Biochemist: The target is the phosphocarrier protein HPr from Bacillota: MIQFQVTVMVEGGLHARPAALLVNRAAQSQSKITLNKGDKQADGRSILGIMTLGVSQGDSLTVRVEGSDEEHVAEVIQQMFSHSL

The starting antibody Fv, numbered sequentially along each chain, is: VH: EVQLQESGPSLVKPSQTLSLTCSVTGDISKLDYWSWIRKFPGNKLEYMGYIYSSGNTYYHPSLKSRISITRDTSKNQHYLQLSSVTTEDTATYYCANDAKGYWGEGTLVTVSA VL: DIVLTQSPATLSVTPGDSVSLSCRASQSVVNNLHWYQQKSHESPRLLIKYASTLHSGIPSRFSGSGSGTDFTLSINSVETEDFGMYFCQQRNPQSNTFGGGTKLEIK

Folding the sequences together gives this model.
């Protein structure tokens, strides 16, 4: 199980397009992906859940990745938040 | 088995550009990025930046005006260029995939008049 | 940047002793904290991934623990080949940093 923090860099936060990018990547993985903003939690495969987190640019999230491909998936998600999100 | 090897000049004059090559051999199919890390005298490590398989780069903010990391995928080579060097850039330079634990042997670069 | 503070700076021990090395982060990295060994004139060697996962080929006398800001590398029964520098690293996407290191030396 891998957990890390990311900072949301995309203007407007995790709105429809960034949320869809993340959901698409989660759908391709063998791992469960969970996003937390404080006490709020969302499934990485749920676009509505992610958008409901209320994430703005500059917010910190905790990402949890657990599964057979968790190391690869965690690396990809970190790169997404560095360059696309 | 993956092997990385740094090559380039061991002595560079102040104000010049430091240029290093990382040659990669072995099975790279699971490696998504290549990084440059340097170790200063006194055992301080600095993560300089990386280039991802997509071509996207990340650079340490203190270096962003002077650093370029590029690649030639046909040669399995990655390149570091650091412009306007000073004696404070004297260090051992490593290319790496640090997440997978692959490191080159390192090359000492001295910046001196 | 996330600052990693390692302590002690130097630890002098006899082979066979068990030791613990500390790494403290200036803000939470959750479990995205990794440990390296570096001997003189060698490259860093990855020991522990994600706070507690032993890297392939690393002896089981090495272990890691901690989460958030406080992390420990433990070496059970130090062997002569274990002397050298130990570094922690965190790989936050916007801040990839190393600690200042702990030197493990023979007493």
């Amino acid at each position: 199980m891998i957990q890390f923090q990311v900072t949301v860099m995309v203007e407007g936060g995790l709105h429809a397009r960034p949320a869809a990018l993340l959901v698409n990547r989660a759908a391709q993985s063998q791992s469960k992906i969970t996003l937390n903003k404080g006490d709020k939690q969302a499934d990485g495969r749920s676009i509505l859940g992610i958008m409901t987190l209320g994430v703005s640019q500059g917010d910190s999230l905790t990402v949890r990745v657990e599964g057979s491909d968790e190391e690869h998936v965690a690396e990809v998600i970190q790169q997404m938040f560095s360059h696309s999100l | 088995e993956v092997q990385l090897q740094e090559s380039g000049p061991s002595l560079v004059k102040p104000s010049q550009t430091l240029s290093l090559t990382c040659s990669v051999t072995g099975d790279i199919s699971k490696l998504d990025y290549w990084s440059w890390i340097r170790k200063f005298p006194g055992n301080k490590l600095e993560y300089m930046g990386y280039i991802y398989s997509s071509g996207n780069t990340y650079y340490h903010p203190s270096l962003k005006s002077r650093i370029s990391i590029t690649r030639d995928t046909s040669k399995n080579q990655h390149y570091l260029q650091l412009s306007s060097v000073t004696t404070e850039d004297t260090a051992t330079y490593y290319c790496a995939n640090d997440a997978k634990g692959y490191w080159g042997e390192g090359t000492l670069v001295t910046v001196s008049a | 940047d996330i600052v990693l503070t390692q302590s002690p700076a130097t630890l002098s021990v006899t082979p066979g002793d068990s030791v613990s090395l500390s790494c403290r982060a200036s803000q939470s990295v959750v479990n995205n904290l990794h440990w390296y060994q570096q001997k003189s004139h060698e490259s860093p060697r990855l020991l522990i991934k994600y706070a507690s996962t032993l890297h392939s080929g690393i002896p089981s006398r090495f272990s890691g623990s901690g989460s958030g800001t406080d992390f420990t590398l433990s070496i059970n029964s130090v062997e002569t080949e274990d002397f050298g520098m130990y570094f922690c690293q965190q790989r936050n996407p916007q801040s990839n940093t190393f600690g200042g290191g702990t030197k493990l030396e023979i007493k």

Where is the site?

Structural biologist: It spans HPr's M1, strand residues I2 to Q5 and T62, and a helical face of E71, H72, E75, V76, Q78, Q79, S82 and H83. The structures and binding outcomes here are all computed, not measured. Antibody residues carry the label VH or VL.

Biochemist: The starting Fv has no reliable placement, so VH T57 in CDR-H2 has no assignable contacts. Is VH T57L likely to make it stickier?

Structural biologist: Yes, likely stickier, and this mutant becomes the current lead. The Fv now settles into a pose, though the leucine only grazes HPr H83, too little contact to explain the gain.

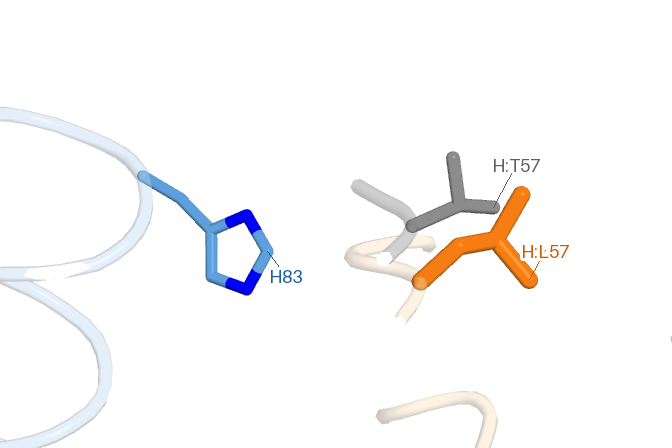
VH T57L beside HPr H83, with the old side chain gray, the new one orange and the target residue blue. The close-ups each come from a single predicted structure, whose polar contacts are dashed; the discussion ignores those that don't recur across predictions.

Biochemist: Does it bind better with VH L57S, putting serine where leucine brushes HPr H83?

Structural biologist: No, it is predicted to bind far worse, and the pose becomes uncertain. Serine and threonine both leave the Fv unsettled, suggesting that small hydroxyl side chains suit this position poorly.

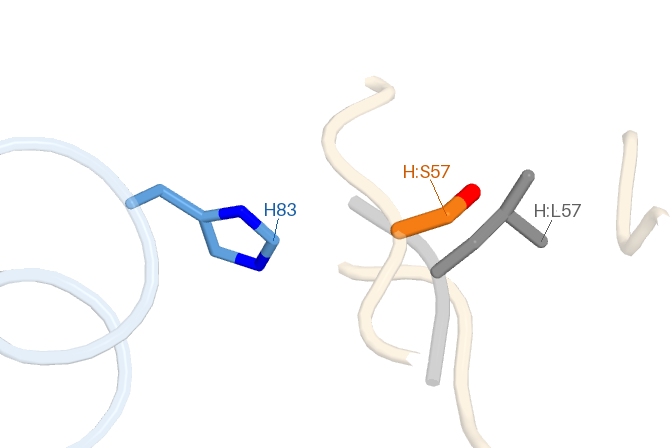
VH L57S with HPr H83.

Biochemist: VL N31 in CDR-L1 hydrogen-bonds to the backbone of HPr M1 and Q3 and rests against I2 and Q3. VL Y50 in CDR-L2 lies against HPr I2 and E71. Is VL N31L/Y50N tolerated without loss of affinity?

Structural biologist: No, predicted affinity drops sharply, and no dependable pose remains. Leucine cannot make side-chain hydrogen bonds and asparagine lacks tyrosine's broad ring, so either mutation could be responsible.

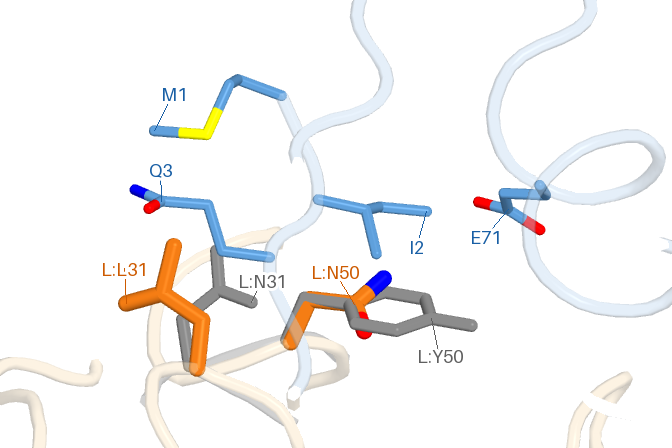
VL N31L/Y50N laid onto the earlier design's pose, with HPr M1, I2, Q3 and E71.

Biochemist: VH Y33 in CDR-H1 just brushes HPr E75. True or false: with VH Y33T, the Fv no longer binds as well as the current lead.

Structural biologist: False; it is predicted to bind far better and becomes the current lead. Threonine hydrogen-bonds to HPr E75, and VH N56 gains a hydrogen bond to HPr H83. The shorter side chain probably places its hydroxyl where the carboxylate can use it.

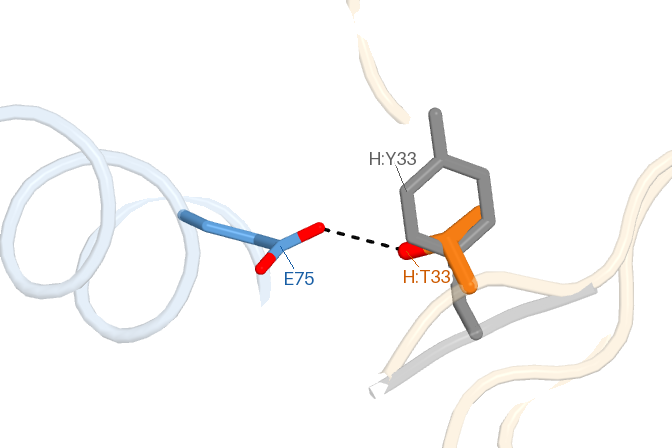
VH Y33T with HPr E75.

Biochemist: VL P93 in CDR-L3 sits against HPr Q78. Is binding lower or higher after VL P93L?

Structural biologist: Much lower, in the prediction. Leucine contacts HPr Q5 and V6 and makes a backbone-to-backbone hydrogen bond with Q5. But VH T33 and VH Y52 lose their contacts with HPr E75, and VH N56 loses its bond to HPr H83. Engaging the strand here seems to pull the Fv away from the helix.

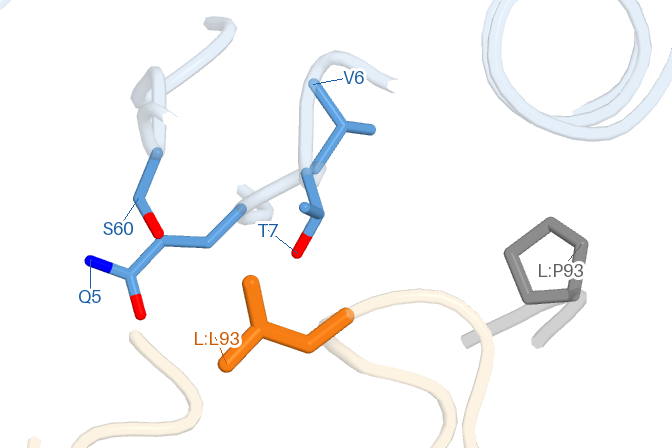
VL P93L, the old binder laid onto the new pose, with HPr Q5, V6, T7 and S60.

Biochemist: VH Y50 in CDR-H2 hydrogen-bonds to HPr Q79, and VH K100 in CDR-H3 grazes HPr E71. Is the VH Y50N/K100N mutant a better binder than the current lead?

Structural biologist: No, it is expected to be far poorer, and it cannot be placed reliably. Asparagine may be too short to reach HPr Q79, and losing lysine removes a positive charge near HPr E71. The two effects cannot be separated here.

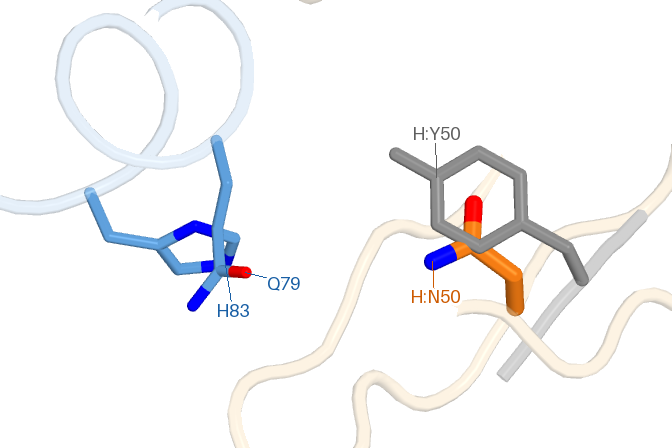
VH Y50N with HPr Q79 and H83.

Biochemist: VL V29 in CDR-L1 makes only glancing contact with HPr Q3. Is VL V29E likely to make the Fv stickier?

Structural biologist: No, likely far less sticky. Glutamate finds no lasting partner on HPr. So small a contact loss hardly explains the drop; perhaps valine supports the loop's shape.

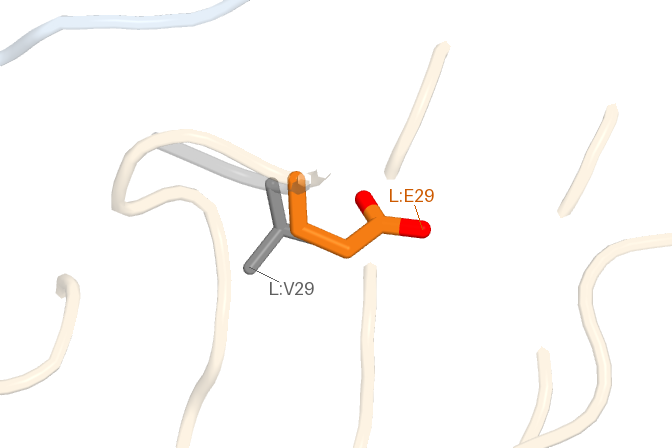
VL V29E, with no HPr residue close enough to draw.

Biochemist: VH Y58 in CDR-H2 has no persistent target contact, and VL S28 in CDR-L1 skims HPr Q5. Does the Fv bind better with VH Y58F/VL S28E?

Structural biologist: Yes, modelled binding is better, and both mutations join the current lead. Phenylalanine still has no regular contact, while glutamate lies against HPr Q5. HPr H83 now hydrogen-bonds to VH Y50 instead of VH N56. Glutamate's longer reach may help, but neither mutation can be credited alone.

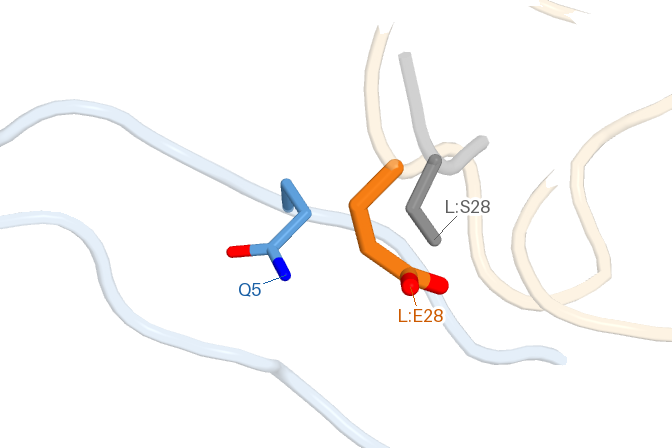
VL S28E with HPr Q5.

Biochemist: So VH Y50 now bonds to HPr Q79 and H83, and also presses against Q79. Is VH Y50A tolerated without loss of affinity?

Structural biologist: No, much of the predicted affinity is lost. Alanine keeps no stable contact, VH T33 and VH Y52 let go of HPr E75, and VH N56 loses its bond to HPr Q79. A new backbone bond between VL N32 and HPr Q3 does not compensate. The tyrosine apparently steadies its neighbours on the helix.

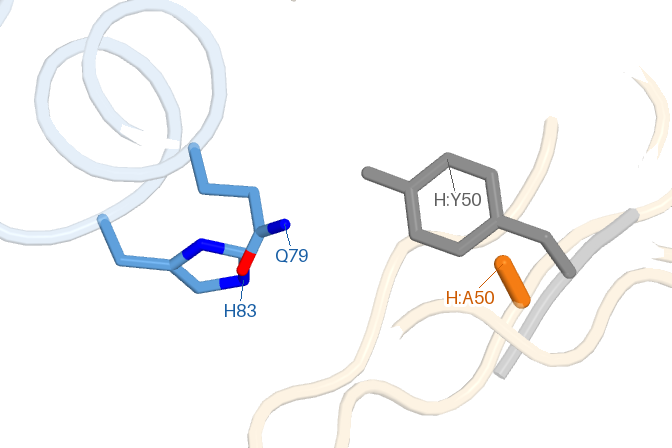
VH Y50A with HPr Q79 and H83.

Biochemist: VH N56 in CDR-H2 bonds to HPr Q79 and leans on H83, while VL Y50 meets HPr I2 and E71. True or false: VH N56M/VL Y50F binds less well than the current lead.

Structural biologist: True, far less well by prediction, with no trustworthy pose. Both mutations remove polar groups. Methionine's inability to replace the amide's bond to HPr Q79 is a plausible cause, though the lost hydroxyl may matter too.

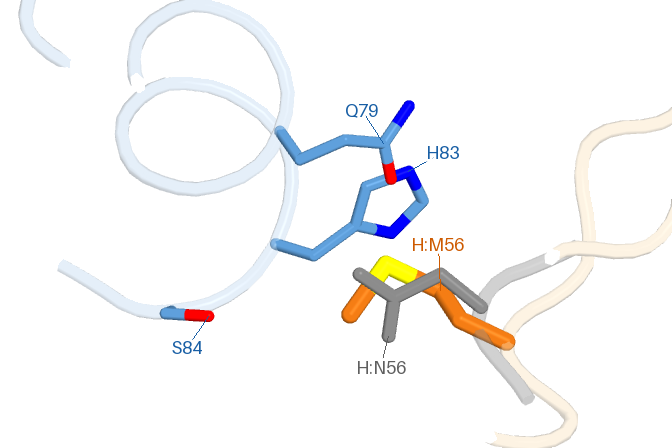
VH N56M laid onto the earlier design's pose, with HPr Q79, H83 and S84.

Biochemist: VH N56Q keeps an amide at that position beside HPr Q79 and H83. Is binding lower or higher?

Structural biologist: Computed binding is much lower. Glutamine still rests on HPr H83 but loses the bond to Q79, and VL Q94 comes off HPr S82. One extra methylene probably puts the amide out of register.

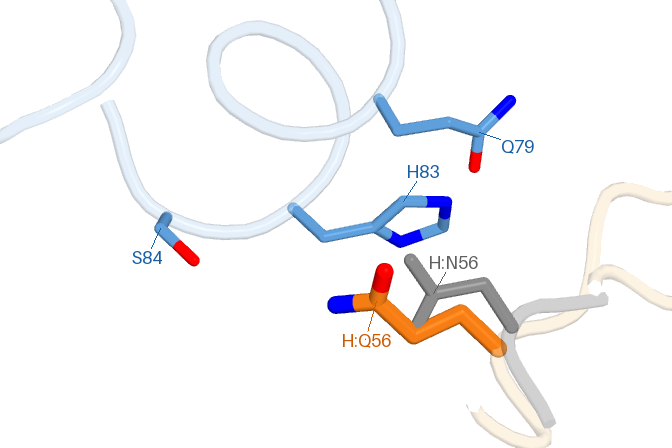
VH N56Q with HPr Q79, H83 and S84.

Biochemist: VL N32 in CDR-L1 nestles against HPr F4. Is the VL N32H mutant a better binder than the current lead?

Structural biologist: No, it is predicted to be far poorer. Histidine also lies against HPr F4, so the contacts leave this result unexplained.

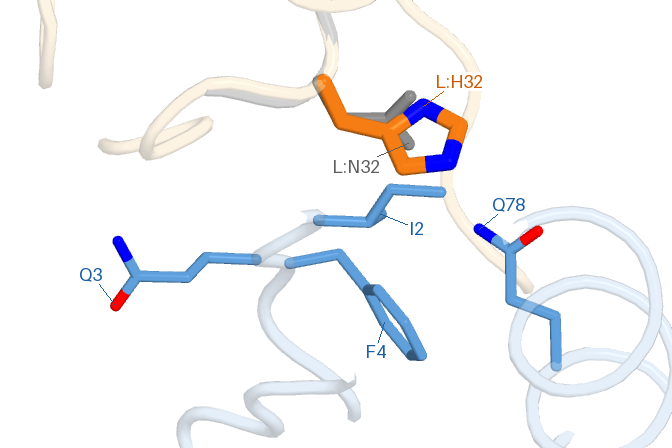
VL N32H with HPr I2, Q3, F4 and Q78.

Biochemist: VH L57 still only grazes HPr H83. Is VH L57P likely to make the Fv stickier?

Structural biologist: No, likely much less sticky. Proline grazes the same residue, while VL P93 gains contacts with HPr V6 and S82, and VL Q94 with HPr M9. However, VH Y52 leaves HPr E75, VH N56 loses its bond to HPr Q79, and VL Y50 leaves HPr E71. Leucine may support a CDR-H2 shape that proline, serine and threonine do not.

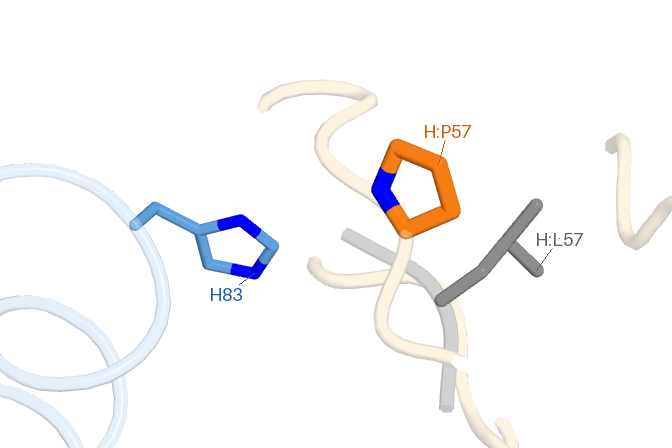
VH L57P with HPr H83.

Biochemist: VH N56 engages HPr Q79 and H83, and VL V30 in CDR-L1 sits against HPr Q3 and F4. Does the Fv bind better with VH N56Y/VL V30W?

Structural biologist: No, far worse in the model. Tyrosine contacts HPr H83 without bonding to Q79, and tryptophan meets HPr Q3 and Q5. Also gone are VH Y50's bond to HPr H83, VH K100's salt bridge with HPr E71, and VL E28's contact with HPr Q5. Either large ring could be crowding the interface.

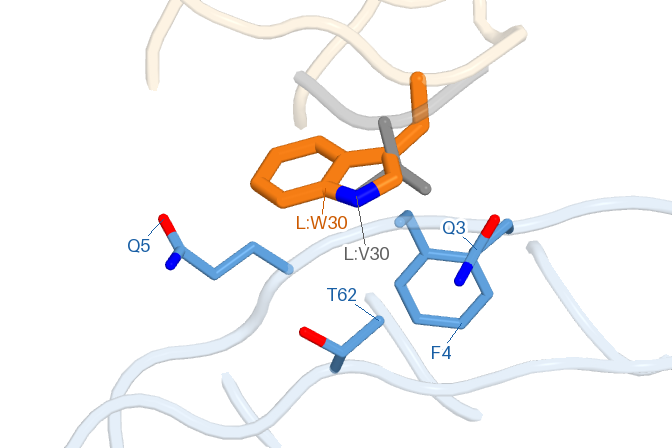
VL V30W with HPr Q3, F4, Q5 and T62.

Biochemist: VH Y52 in CDR-H2 lies across HPr E75 and Q79. VL N31 bonds to the backbone of HPr M1 and Q3 and touches I2. Is VH Y52R/VL N31I tolerated without loss of affinity?

Structural biologist: No, the predicted loss is large, and no clear pose emerges. Isoleucine, like leucine earlier, removes an amide suited to the exposed backbone, while arginine may fit the helix less well than a flat ring. Neither is isolated as the cause.

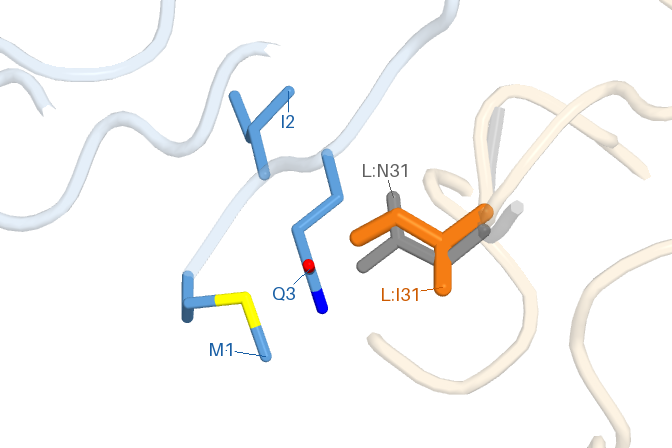
VL N31I laid onto the earlier design's pose, with HPr M1, I2 and Q3.

Biochemist: VL R91 in CDR-L3 hydrogen-bonds through its backbone to HPr Q78. True or false: VL R91Y no longer binds as well as the current lead.

Structural biologist: True, it is expected to bind less well. Tyrosine merely brushes HPr Q78, and VH T33 and VH Y52 lose hold of HPr E75. Since the original bond uses the backbone, the ring probably acts by shifting the loop.

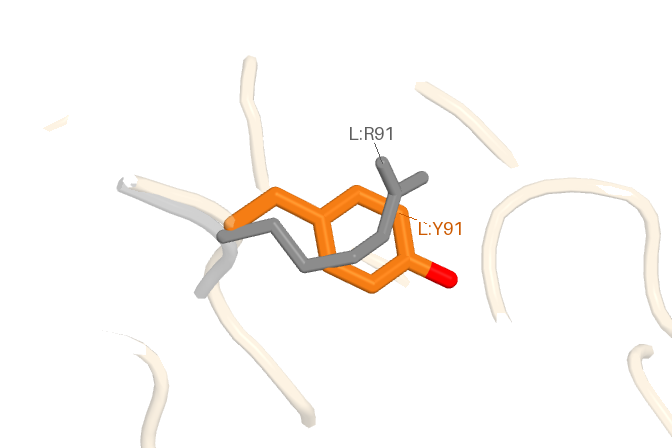
VL R91Y, with no HPr residue near enough to show.

Biochemist: Returning to VL N32, against HPr F4, is binding lower or higher after VL N32R?

Structural biologist: Predicted binding is far lower, without a convincing pose. Arginine and histidine are both larger than asparagine, which suggests that room here is limited.

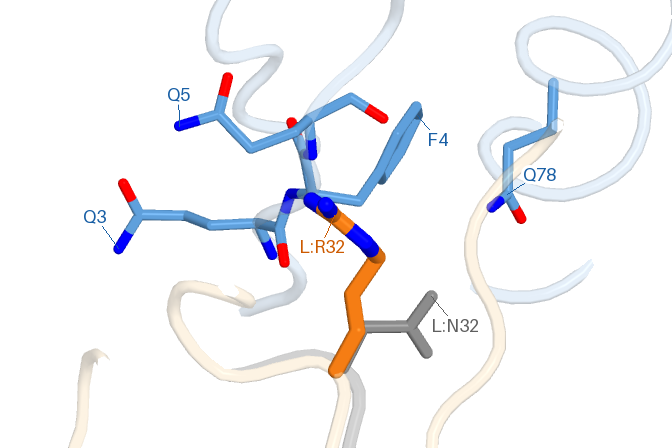
VL N32R laid onto the earlier design's pose, with HPr Q3, F4, Q5 and Q78.

Biochemist: Which design comes out best?

Structural biologist: The one carrying VH Y33T/T57L/Y58F and VL S28E, which has a confidently modelled interface and is predicted to bind far better than the start: VH: EVQLQESGPSLVKPSQTLSLTCSVTGDISKLDTWSWIRKFPGNKLEYMGYIYSSGNLFYHPSLKSRISITRDTSKNQHYLQLSSVTTEDTATYYCANDAKGYWGEGTLVTVSA VL: DIVLTQSPATLSVTPGDSVSLSCRASQEVVNNLHWYQQKSHESPRLLIKYASTLHSGIPSRFSGSGSGTDFTLSINSVETEDFGMYFCQQRNPQSNTFGGGTKLEIK

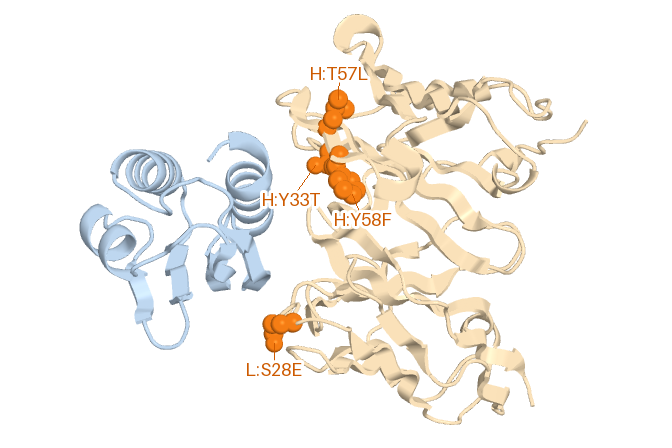
The whole final complex, with HPr pale blue, the Fv pale orange and side chains that differ from the start as orange spheres.

Biochemist: What does HPr want from a binder?

Structural biologist: On the helix, the predictions favor precisely placed polar groups among aromatic rings. Short VH T33 bonds to HPr E75, VH Y50 to HPr Q79 and H83, and VH N56 to HPr Q79, with VH Y52 lying alongside. The positive charges of VH K100 and framework VL K49 pair with HPr E71, although VH D32 remains close to the like charge of HPr E75. VL R91, P93 and Q94 cover HPr Q78 and S82.

Along HPr's first strand, they favor compact side chains: VL V30 and VL N32 against HPr F4, and VL N31 bonding to the backbone. VL Y50 at HPr I2 and VL E28 at HPr Q5 flank them. Of these five, only VL N32 is mutated on its own.

The predictions also favor keeping hydrophobic VH L57 and VL V29 despite their faint contacts. They argue against enlarging VH N56 or VL N32, shrinking VH Y50, or gaining new strand contacts at the expense of the hold on HPr E75 and Q79.